The target is the transcriptional regulator MraZ from Flavobacteriales: MAGLVGEFEVRLDSKGRFLFPSGLRKQLAPTAQRDFMLNKGFEDCLTLYPIMDWEKMSERLSKMNLFKPKNRMFYRLFHQGAKQVALDNAGRVLIPTAHAERIGLGQEVMLIAYNDRVEIWDKSKYFSMIEENITDFADLANEVMGDLDEPKE

The starting nanobody, numbered sequentially like the target: QVQLQESGGGLVQPGGSLRLSCAASGRISFIYFMSWFRQAPGKEREFVAVAGFVKGKTFYADSVQGRFTVSRDDAKNTVYLQMNSLKPEDTAVYYCAILAVVGEEPSRIYWGQGTQVTVSS

Computed backbone of the complex, before any changes:
């Protein structure tokens, strides 16, 4: 399973397209570099899956016991609004208007890649979310610094 | 790499004011937040203030709320801390810290070297 990684800033053009970052494209398997599944993420973001990773996840989810209400809800949310998208000849991805509007996506966009997916966030919303969690990051950083910089008494 | 340069520390009397600054330099792709921490002798490093990306969005530790003001100048990648009504309890080494992306690497926290603030009669 390919482990995608990275945080990328991109800008949408007037038609709602962004240039797929070259540093992220290089992380994709050669056989799956052009096709993706776009859906609504579980947070206030969109999620972009390389098509092969989407198919693997969708197959695993189809094996869940769907008579359990929680499993049915998760299955519906995972597939809700899913739309196949592809890179165009210039290496751009179009975000459909309906998807962009659902999360209030402006022209400045953050791409957050991890594991089998890339999250697509409005930049201001993503930065605000990070800022609201500053104490969590600060506490972790202080623990690491404290261990390394323990004072000599 | 990334370098953080604090300045503006010093000795001040109780009730006085100081203005700290910290400029970030290097191959920074973007900065999520810019912040200040402090460490008094014998104590753990504690959060002081953060200047968010959204203009005017700031957060403060309760101990400095109303006395300190943080701001940032994104054109200069610089964060400021205006410290008013200083108390002996504010004596500490003050560190700036940023969460930033350098090149295509995952984001991480970068720390400055610190600047001493001493509030004493």
């Amino acid at each position: 399973m390919a482990g995608l990684v990275g945080e990328f800033e991109v800008r949408l053009d007037s038609k709602g397209r962004f240039l797929f970052p070259s540093g992220l494209r290089k992380q994709l398997a050669p056989t799956a570099q052009r096709d993706f599944m776009l859906n609504k993420g579980f947070e206030d973001c969109l999620t972009l899956y390389p098509i092969m990773d989407w198919e693997k996840m969708s197959e695993r989810l189809s094996k869940m016991n769907l008579f359990k209400p929680k499993n049915r809800m998760f299955y519906r949310l995972f597939h809700q609004g899913a739309k196949q998208v592809a890179l165009d000849n210039a290496g751009r991805v179009l975000i459909p208007t309906a998807h962009a509007e659902r999360i209030g996506l402006g022209q400045e966009v953050m791409l957050i890649a991890y594991n089998d997916r890339v999250e697509i966030w409005d930049k201001s919303k993503y930065f605000s979310m990070i800022e609201e969690n500053i104490t969590d990051f600060a506490d972790l950083a202080n623990e690491v610094m404290g261990d390394l910089d323990e004072p000599k008494e | 790499q990334v370098q953080l340069q604090e300045s503006g520390g010093g000795l001040v009397q109780p009730g006085g004011s100081l203005r700290l600054s910290c400029a970030a330099s290097g191959r920074i792709s973007f900065i999520y937040f810019m912040s200040w921490f402090r460490q008094a002798p014998g104590k753990e490093r504690e959060f002081v203030a953060v200047a968010g990306f959204v203009k005017g969005k700031t957060f403060y530790a309760d101990s400095v709320q109303g006395r300190f003001t943080v701001s940032r100048d994104d054109a200069k990648n610089t964060v400021y801390l205006q410290m008013n009504s200083l108390k002996p309890e504010d004596t500490a080494v003050y560190y700036c810290a940023i969460l930033a992306v350098v090149g295509e690497e995952p984001s991480r926290i970068y720390w400055g070297q610190g600047t001493q603030v001493t509030v004493s009669s």

Every structure and binding outcome here is a computed prediction, not a measurement.

## Design 1

What do F30->A and Y32->K do in the binder's CDR1? F30 packs against target E7, E9, M110 and F127; Y32 hydrogen-bonds to target E7 and touches Y126, F127 and I130. The design scores far below the starting template, with no reliable pose. Losing both rings probably strips this patch of hydrophobic cover.

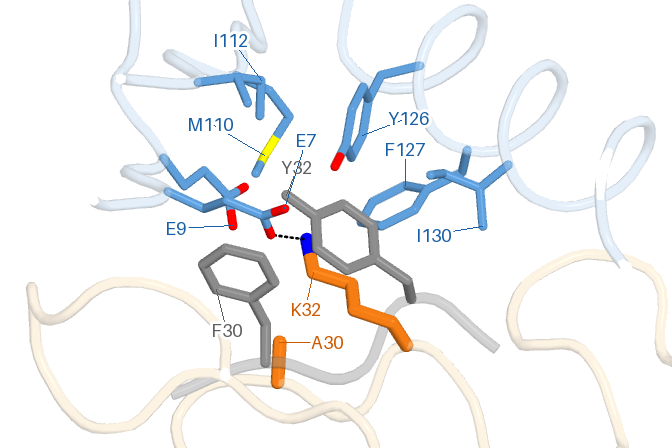
F30->A and Y32->K near target E7 and F127, with old side chains gray, new ones orange and target residues blue. Throughout, dashed lines are the polar contacts of just the one model drawn; the text counts only contacts that most of the models share.

## Design 2

How do Y32->S and V54->A fare? Y32 covers target Y126, F127 and I130, while V54 in CDR2 grazes target S128 and E131. The pair is computed to be strongly unfavorable, and placement becomes uncertain. Serine is likely too small to replace the ring, though neither edit is isolated.

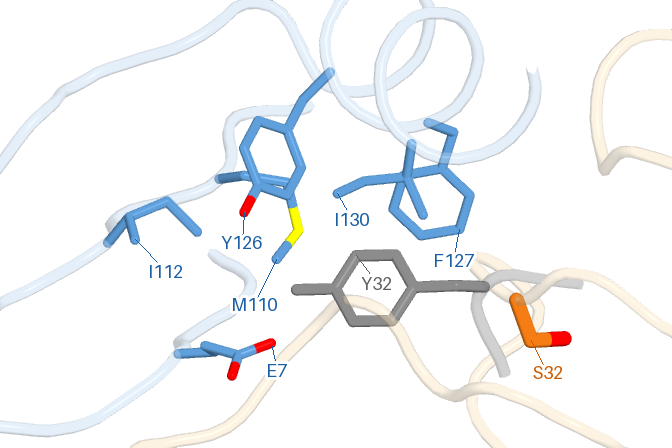
Y32->S overlaid on the template's pose, near target Y126, F127 and I130.

## Design 3

What follows from V101->R in CDR3? V101 rests against target E7. The edit is predicted to destabilize the complex greatly. No dependable pose emerges to explain why arginine fares poorly beside an acidic residue.

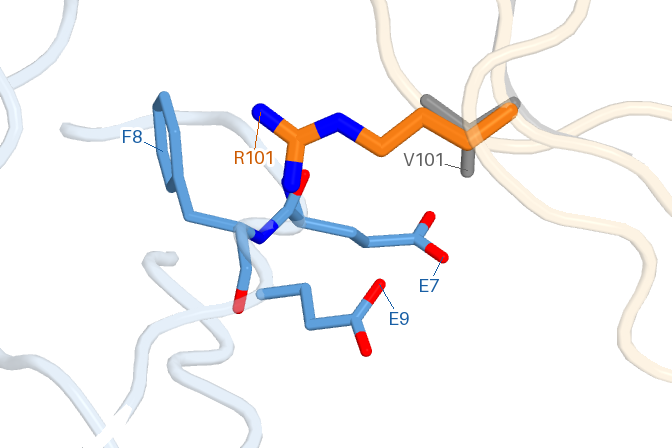
V101->R overlaid on the template's pose, near target E7 and E9.

## Design 4

What about Y32->I with G52->A? Y32 hydrogen-bonds to target E7, and G52 just reaches target E131. This design scores far below the template and lacks a credible pose. Isoleucine offers neither ring nor hydroxyl, and alanine may crowd CDR2.

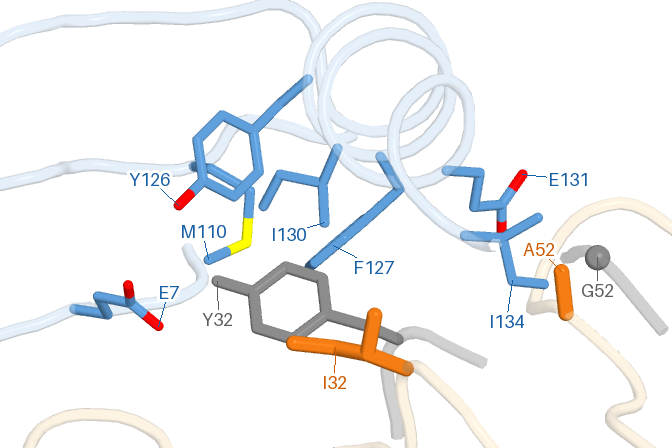
Y32->I and G52->A near target E7, F127 and E131.

## Design 5

How do I31->Y and F53->L compare with the template? I31 brushes target F127; F53 lies against target K123 and F127, its backbone bonding to E131. The edits are computed to be very unfavorable. With no trustworthy pose, added bulk and lost packing both remain possible causes.

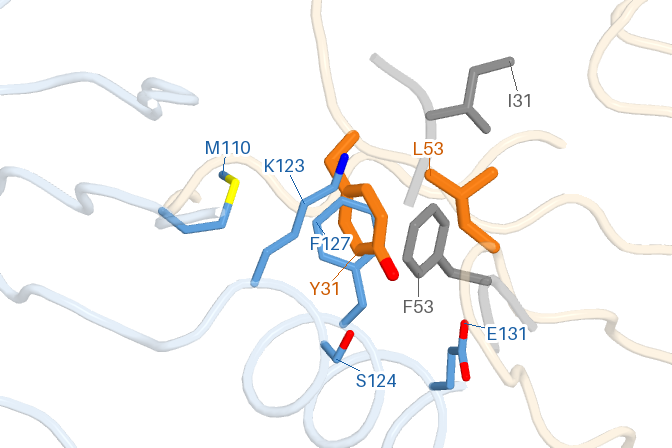
I31->Y and F53->L overlaid on the template's pose, near target K123 and F127.

## Design 6

What does S107->T do? S107 in CDR3 hydrogen-bonds to target E7 through both backbone and side chain. The design scores far below the template. Threonine keeps the hydroxyl, and the uncertain pose leaves the drop unexplained.

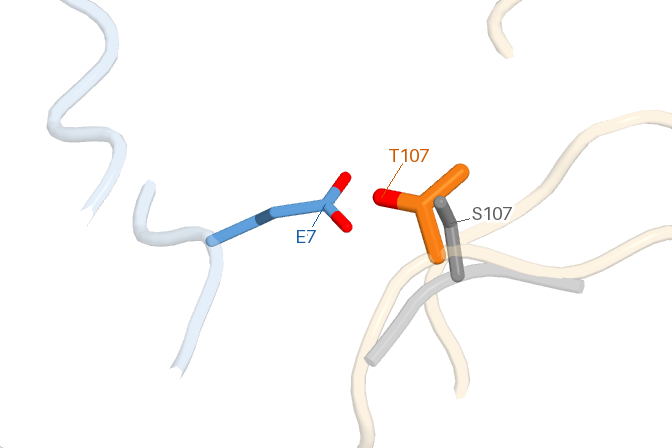
S107->T overlaid on the template's pose, beside target E7.

## Design 7

What happens with F30->Y and V101->R together? F30 touches target E7, E9, M110 and F127, and V101 touches target E7. The pair is predicted to stabilize the complex and becomes the template.

The binder shifts: Y30 keeps only target F127, while R101 forms salt bridges with target E7 and E9. Binder V50 gains packing on target F137, and binder Y32 loses its packing on target E7. Since V101->R alone scores poorly, Y30 may allow a pose in which arginine reaches the acidic strand.

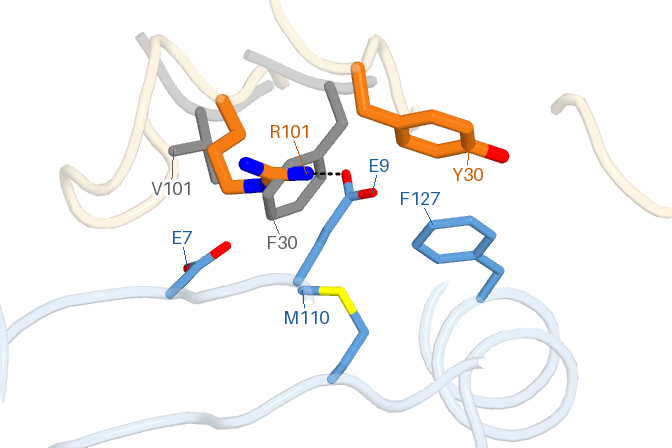
F30->Y and V101->R near target E7, E9 and F127.

## Design 8

How do G52->F, F59->M and E105->S fare? G52 skims target E131 and I134, F59 packs against target T135 and A138, and E105 grazes target E7. The trio is computed to be highly unfavorable, with no convincing pose. A ring replacing glycine could collide with the helix, though any of the edits may contribute.

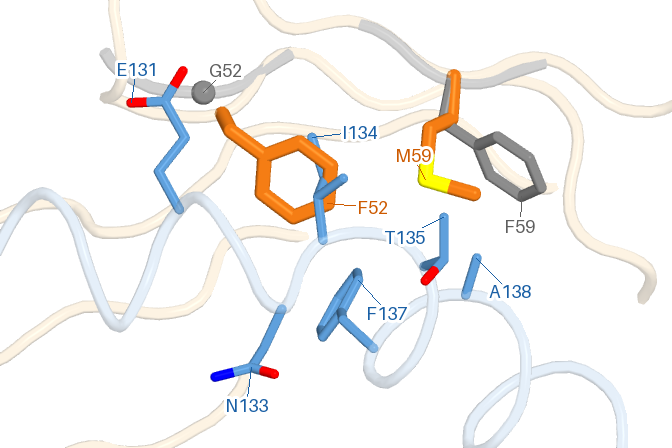
G52->F and F59->M overlaid on the template's pose, near target I134, T135 and A138.

## Design 9

What comes of G56->M, E104->D and P106->G? G56's backbone bonds to target E131; E104 pairs backbones with target E7 and touches F8; P106 covers target V5 and G6. The design scores far below the template and cannot be placed reliably. Changing a glycine and a proline may disturb both loops' shapes.

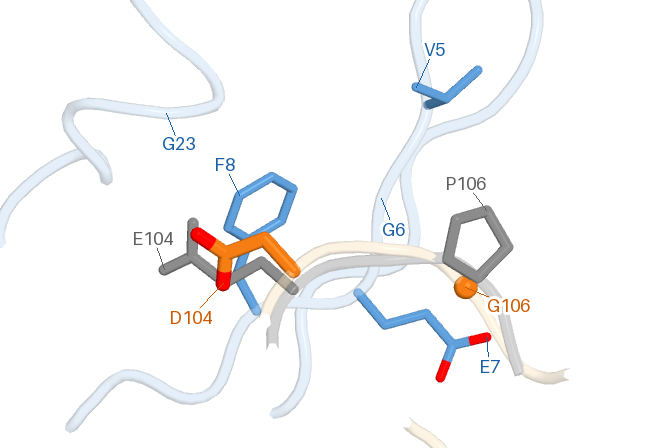
E104->D and P106->G overlaid on the template's pose, near target V5, E7 and F8.

## Design 10

What does V54->Y do? V54 now packs against target F127, its backbone bonding to E131. The edit is computed to be favorable and joins the template. Y54 keeps both contacts, spreads over target S124 and S128, and hydrogen-bonds to S124. A ring tipped with a hydroxyl seems to suit this partly polar helix surface.

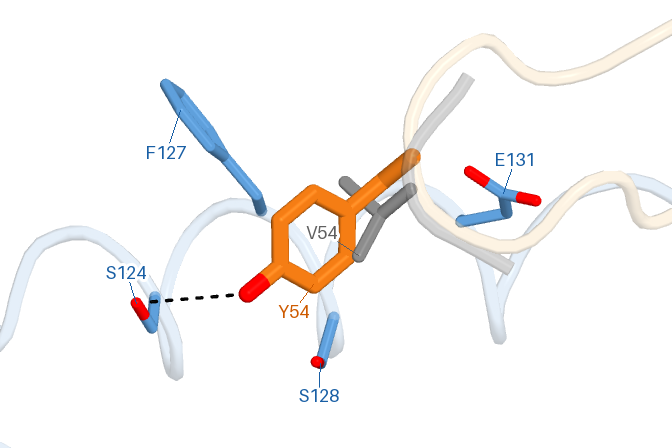
V54->Y near target S124, F127, S128 and E131.

## Design 11

How does F33->W fare? F33 in CDR1 nestles against target I130, E131, I134 and F137. The design scores below the template. W33 retains only target I134 and F137, and binder L99 loses target F137. The larger ring probably fits less well and displaces its neighbors.

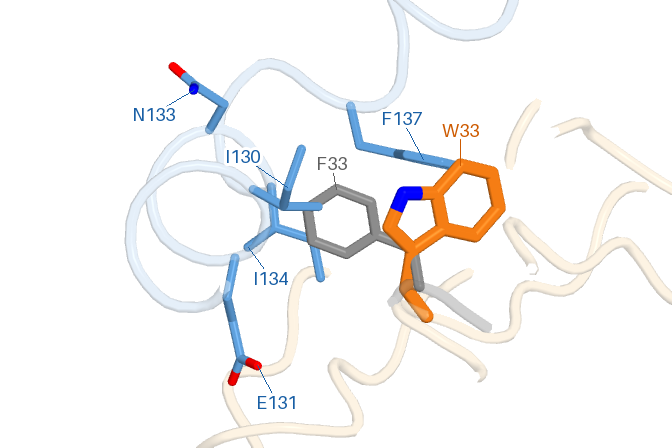
F33->W near target I130, I134 and F137.

## Design 12

What about S35->T? S35 sits against target F137. The edit is predicted to destabilize the complex. T35 only grazes that ring, and binder V50 loses contact with it, suggesting little room for an extra methyl.

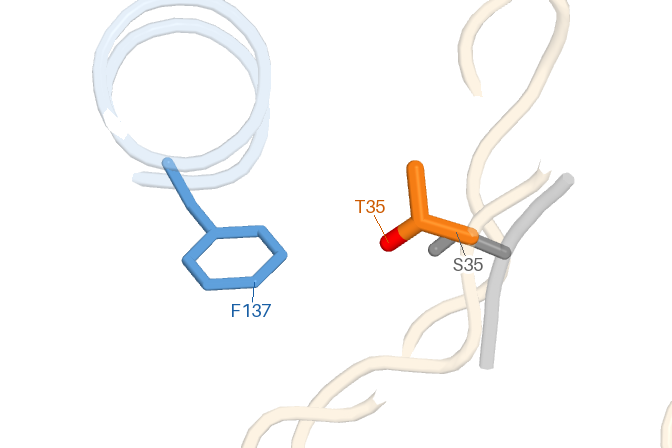
S35->T beside target F137.

## Design 13

What follows from T58->P? T58 lightly touches target I134. The design scores far below the template, without a dependable pose. So faint a contact explains little; proline may distort the backbone at the end of CDR2.

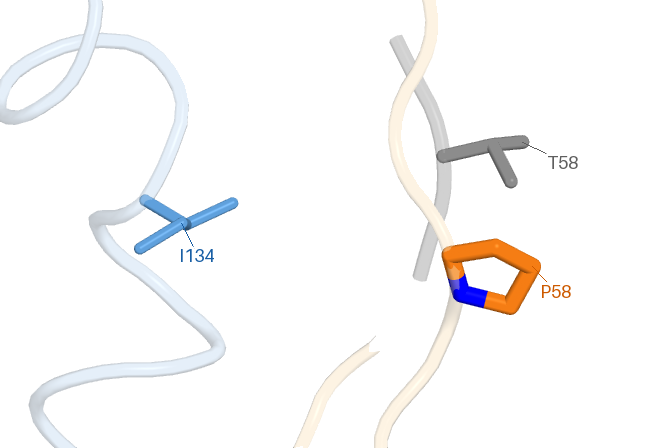
T58->P beside target I134.

## Design 14

What do F53->K, F59->L and S107->T do together? F53 packs against target F127 with a backbone bond to E131, F59 covers target I134, T135 and A138, and S107 bonds to target E7. The design scores above the template and replaces it.

K53 merely brushes target E131, L59 keeps target I134 and T135, and T107 preserves the bonds to target E7. Binder R45 gains a backbone bond to target N142, while binder R101 loses its salt bridge to target E7. These contacts do not single out a cause, but S107->T, unfavorable alone earlier, is tolerated in this setting.

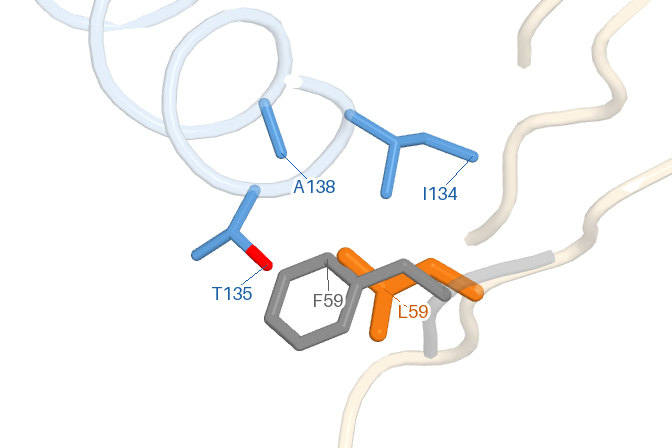
F59->L near target I134, T135 and A138.

## Design 15

How do Y30->F and F33->W fare? Y30 touches target F127, and F33 meets target I130, E131, I134 and F137. The pair is predicted to destabilize the complex severely. F30 keeps its contact, but W33 again loses target I130 and E131, and binder S35, F37 and R45 also lose packing. Tryptophan's bulk likely contributes again, perhaps compounded by the missing hydroxyl.

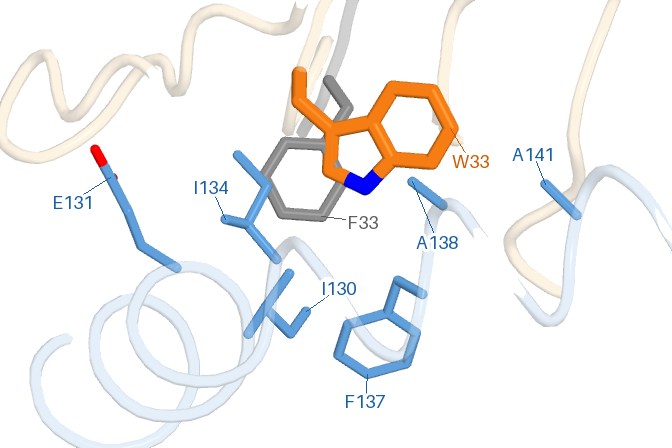
F33->W near target I130, I134 and F137.

## Design 16

What happens with Y54->F and P106->Y? Y54 packs along the helix and hydrogen-bonds to target S124; P106 covers target V5 and G6. The edits are computed to be unfavorable. F54 keeps its packing but loses the S124 bond, while Y106 adds target E7 and a bond to target A113's backbone. The lost hydroxyl or lost proline rigidity may outweigh these gains.

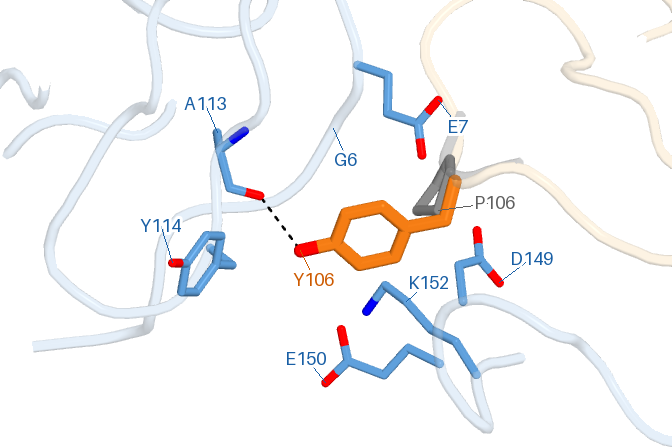
P106->Y near target G6, E7 and A113.

## Design 17

What about Y30->F with K55->Q? Y30 rests on target F127, and K55's backbone bonds to target E131. The design scores below the template. Both contacts survive, and Q55 adds a hydrogen bond to target S128, but binder K57 loses target I134. Removing a positive charge near target E131 could matter, as could removing Y30's hydroxyl.

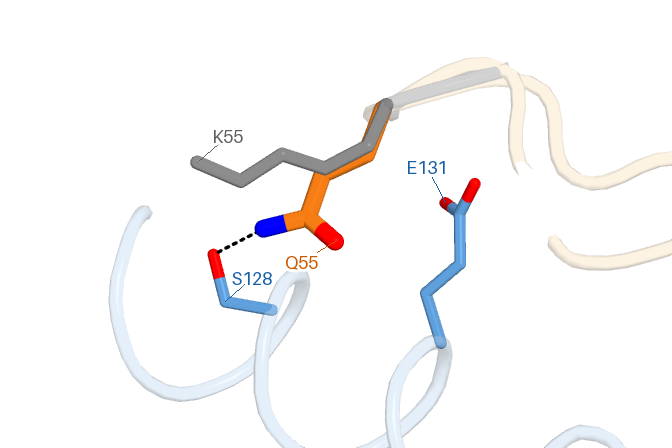
K55->Q near target S128 and E131.

## Design 18

How do F33->T, K55->D and T58->G fare? F33 packs against target I130, E131, I134 and F137, K55's backbone bonds to target E131, and T58 skims target I134. The trio is computed to be strongly unfavorable, with no reliable pose. Threonine probably leaves a gap, and aspartate may repel target E131.

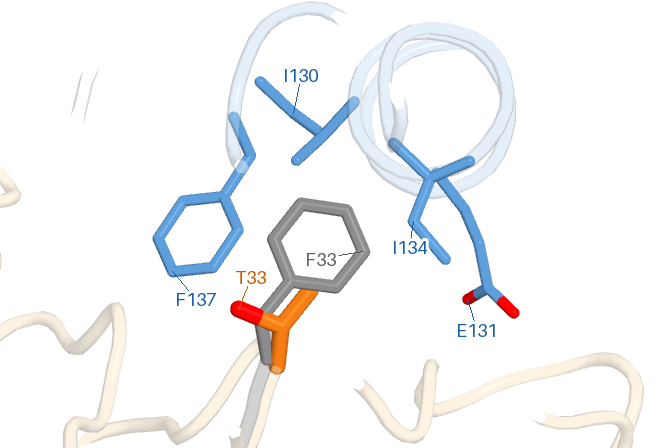
F33->T overlaid on the template's pose, near target I130, I134 and F137.

## What the predictions favor

Design 14 is the best overall and scores far above the start, with a confidently modelled interface. It carries F30->Y, F53->K, V54->Y, F59->L, V101->R and S107->T: QVQLQESGGGLVQPGGSLRLSCAASGRISYIYFMSWFRQAPGKEREFVAVAGKYKGKTLYADSVQGRFTVSRDDAKNTVYLQMNSLKPEDTAVYYCAILARVGEEPTRIYWGQGTQVTVSS

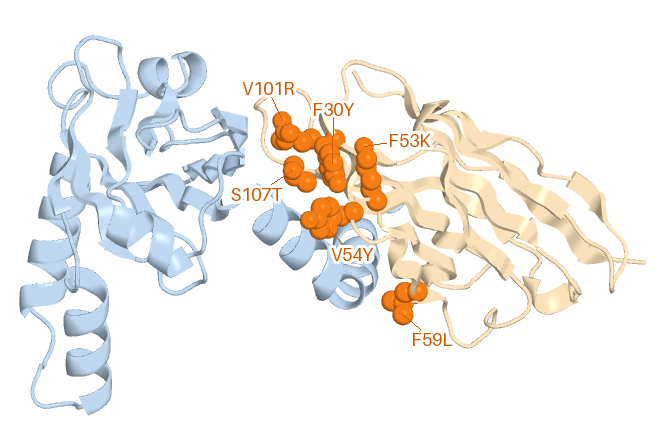
The final complex, with the target pale blue, the binder pale orange and side chains changed from the start as orange spheres.

The predictions favor aromatic cover for the target's helical face around F127, I130, I134 and F137. Binder Y30, Y32 and F33 provide it, with Y54 reaching polar target S124. Small S35, helped by V50 and L99, fits beside target F137. The backbone of binder residues 54 to 57 holds target E131, and framework F37, R45, F47 and W111 cover the helix from target A138 to M145.

At the target's acidic strand, they favor binder R101 when paired with Y30, backbone pairing from E104, P106 against target V5 and G6, and a small hydroxyl side chain at binder position 107.

Avoid W33, T35 and P58 in the binder. Designs that replace Y32, G52 or K55, or remove the hydroxyl of Y30 or Y54, also score lower, although those edits always come with others. Judge each edit on its template, since one that scores poorly alone can belong to a favorable combination.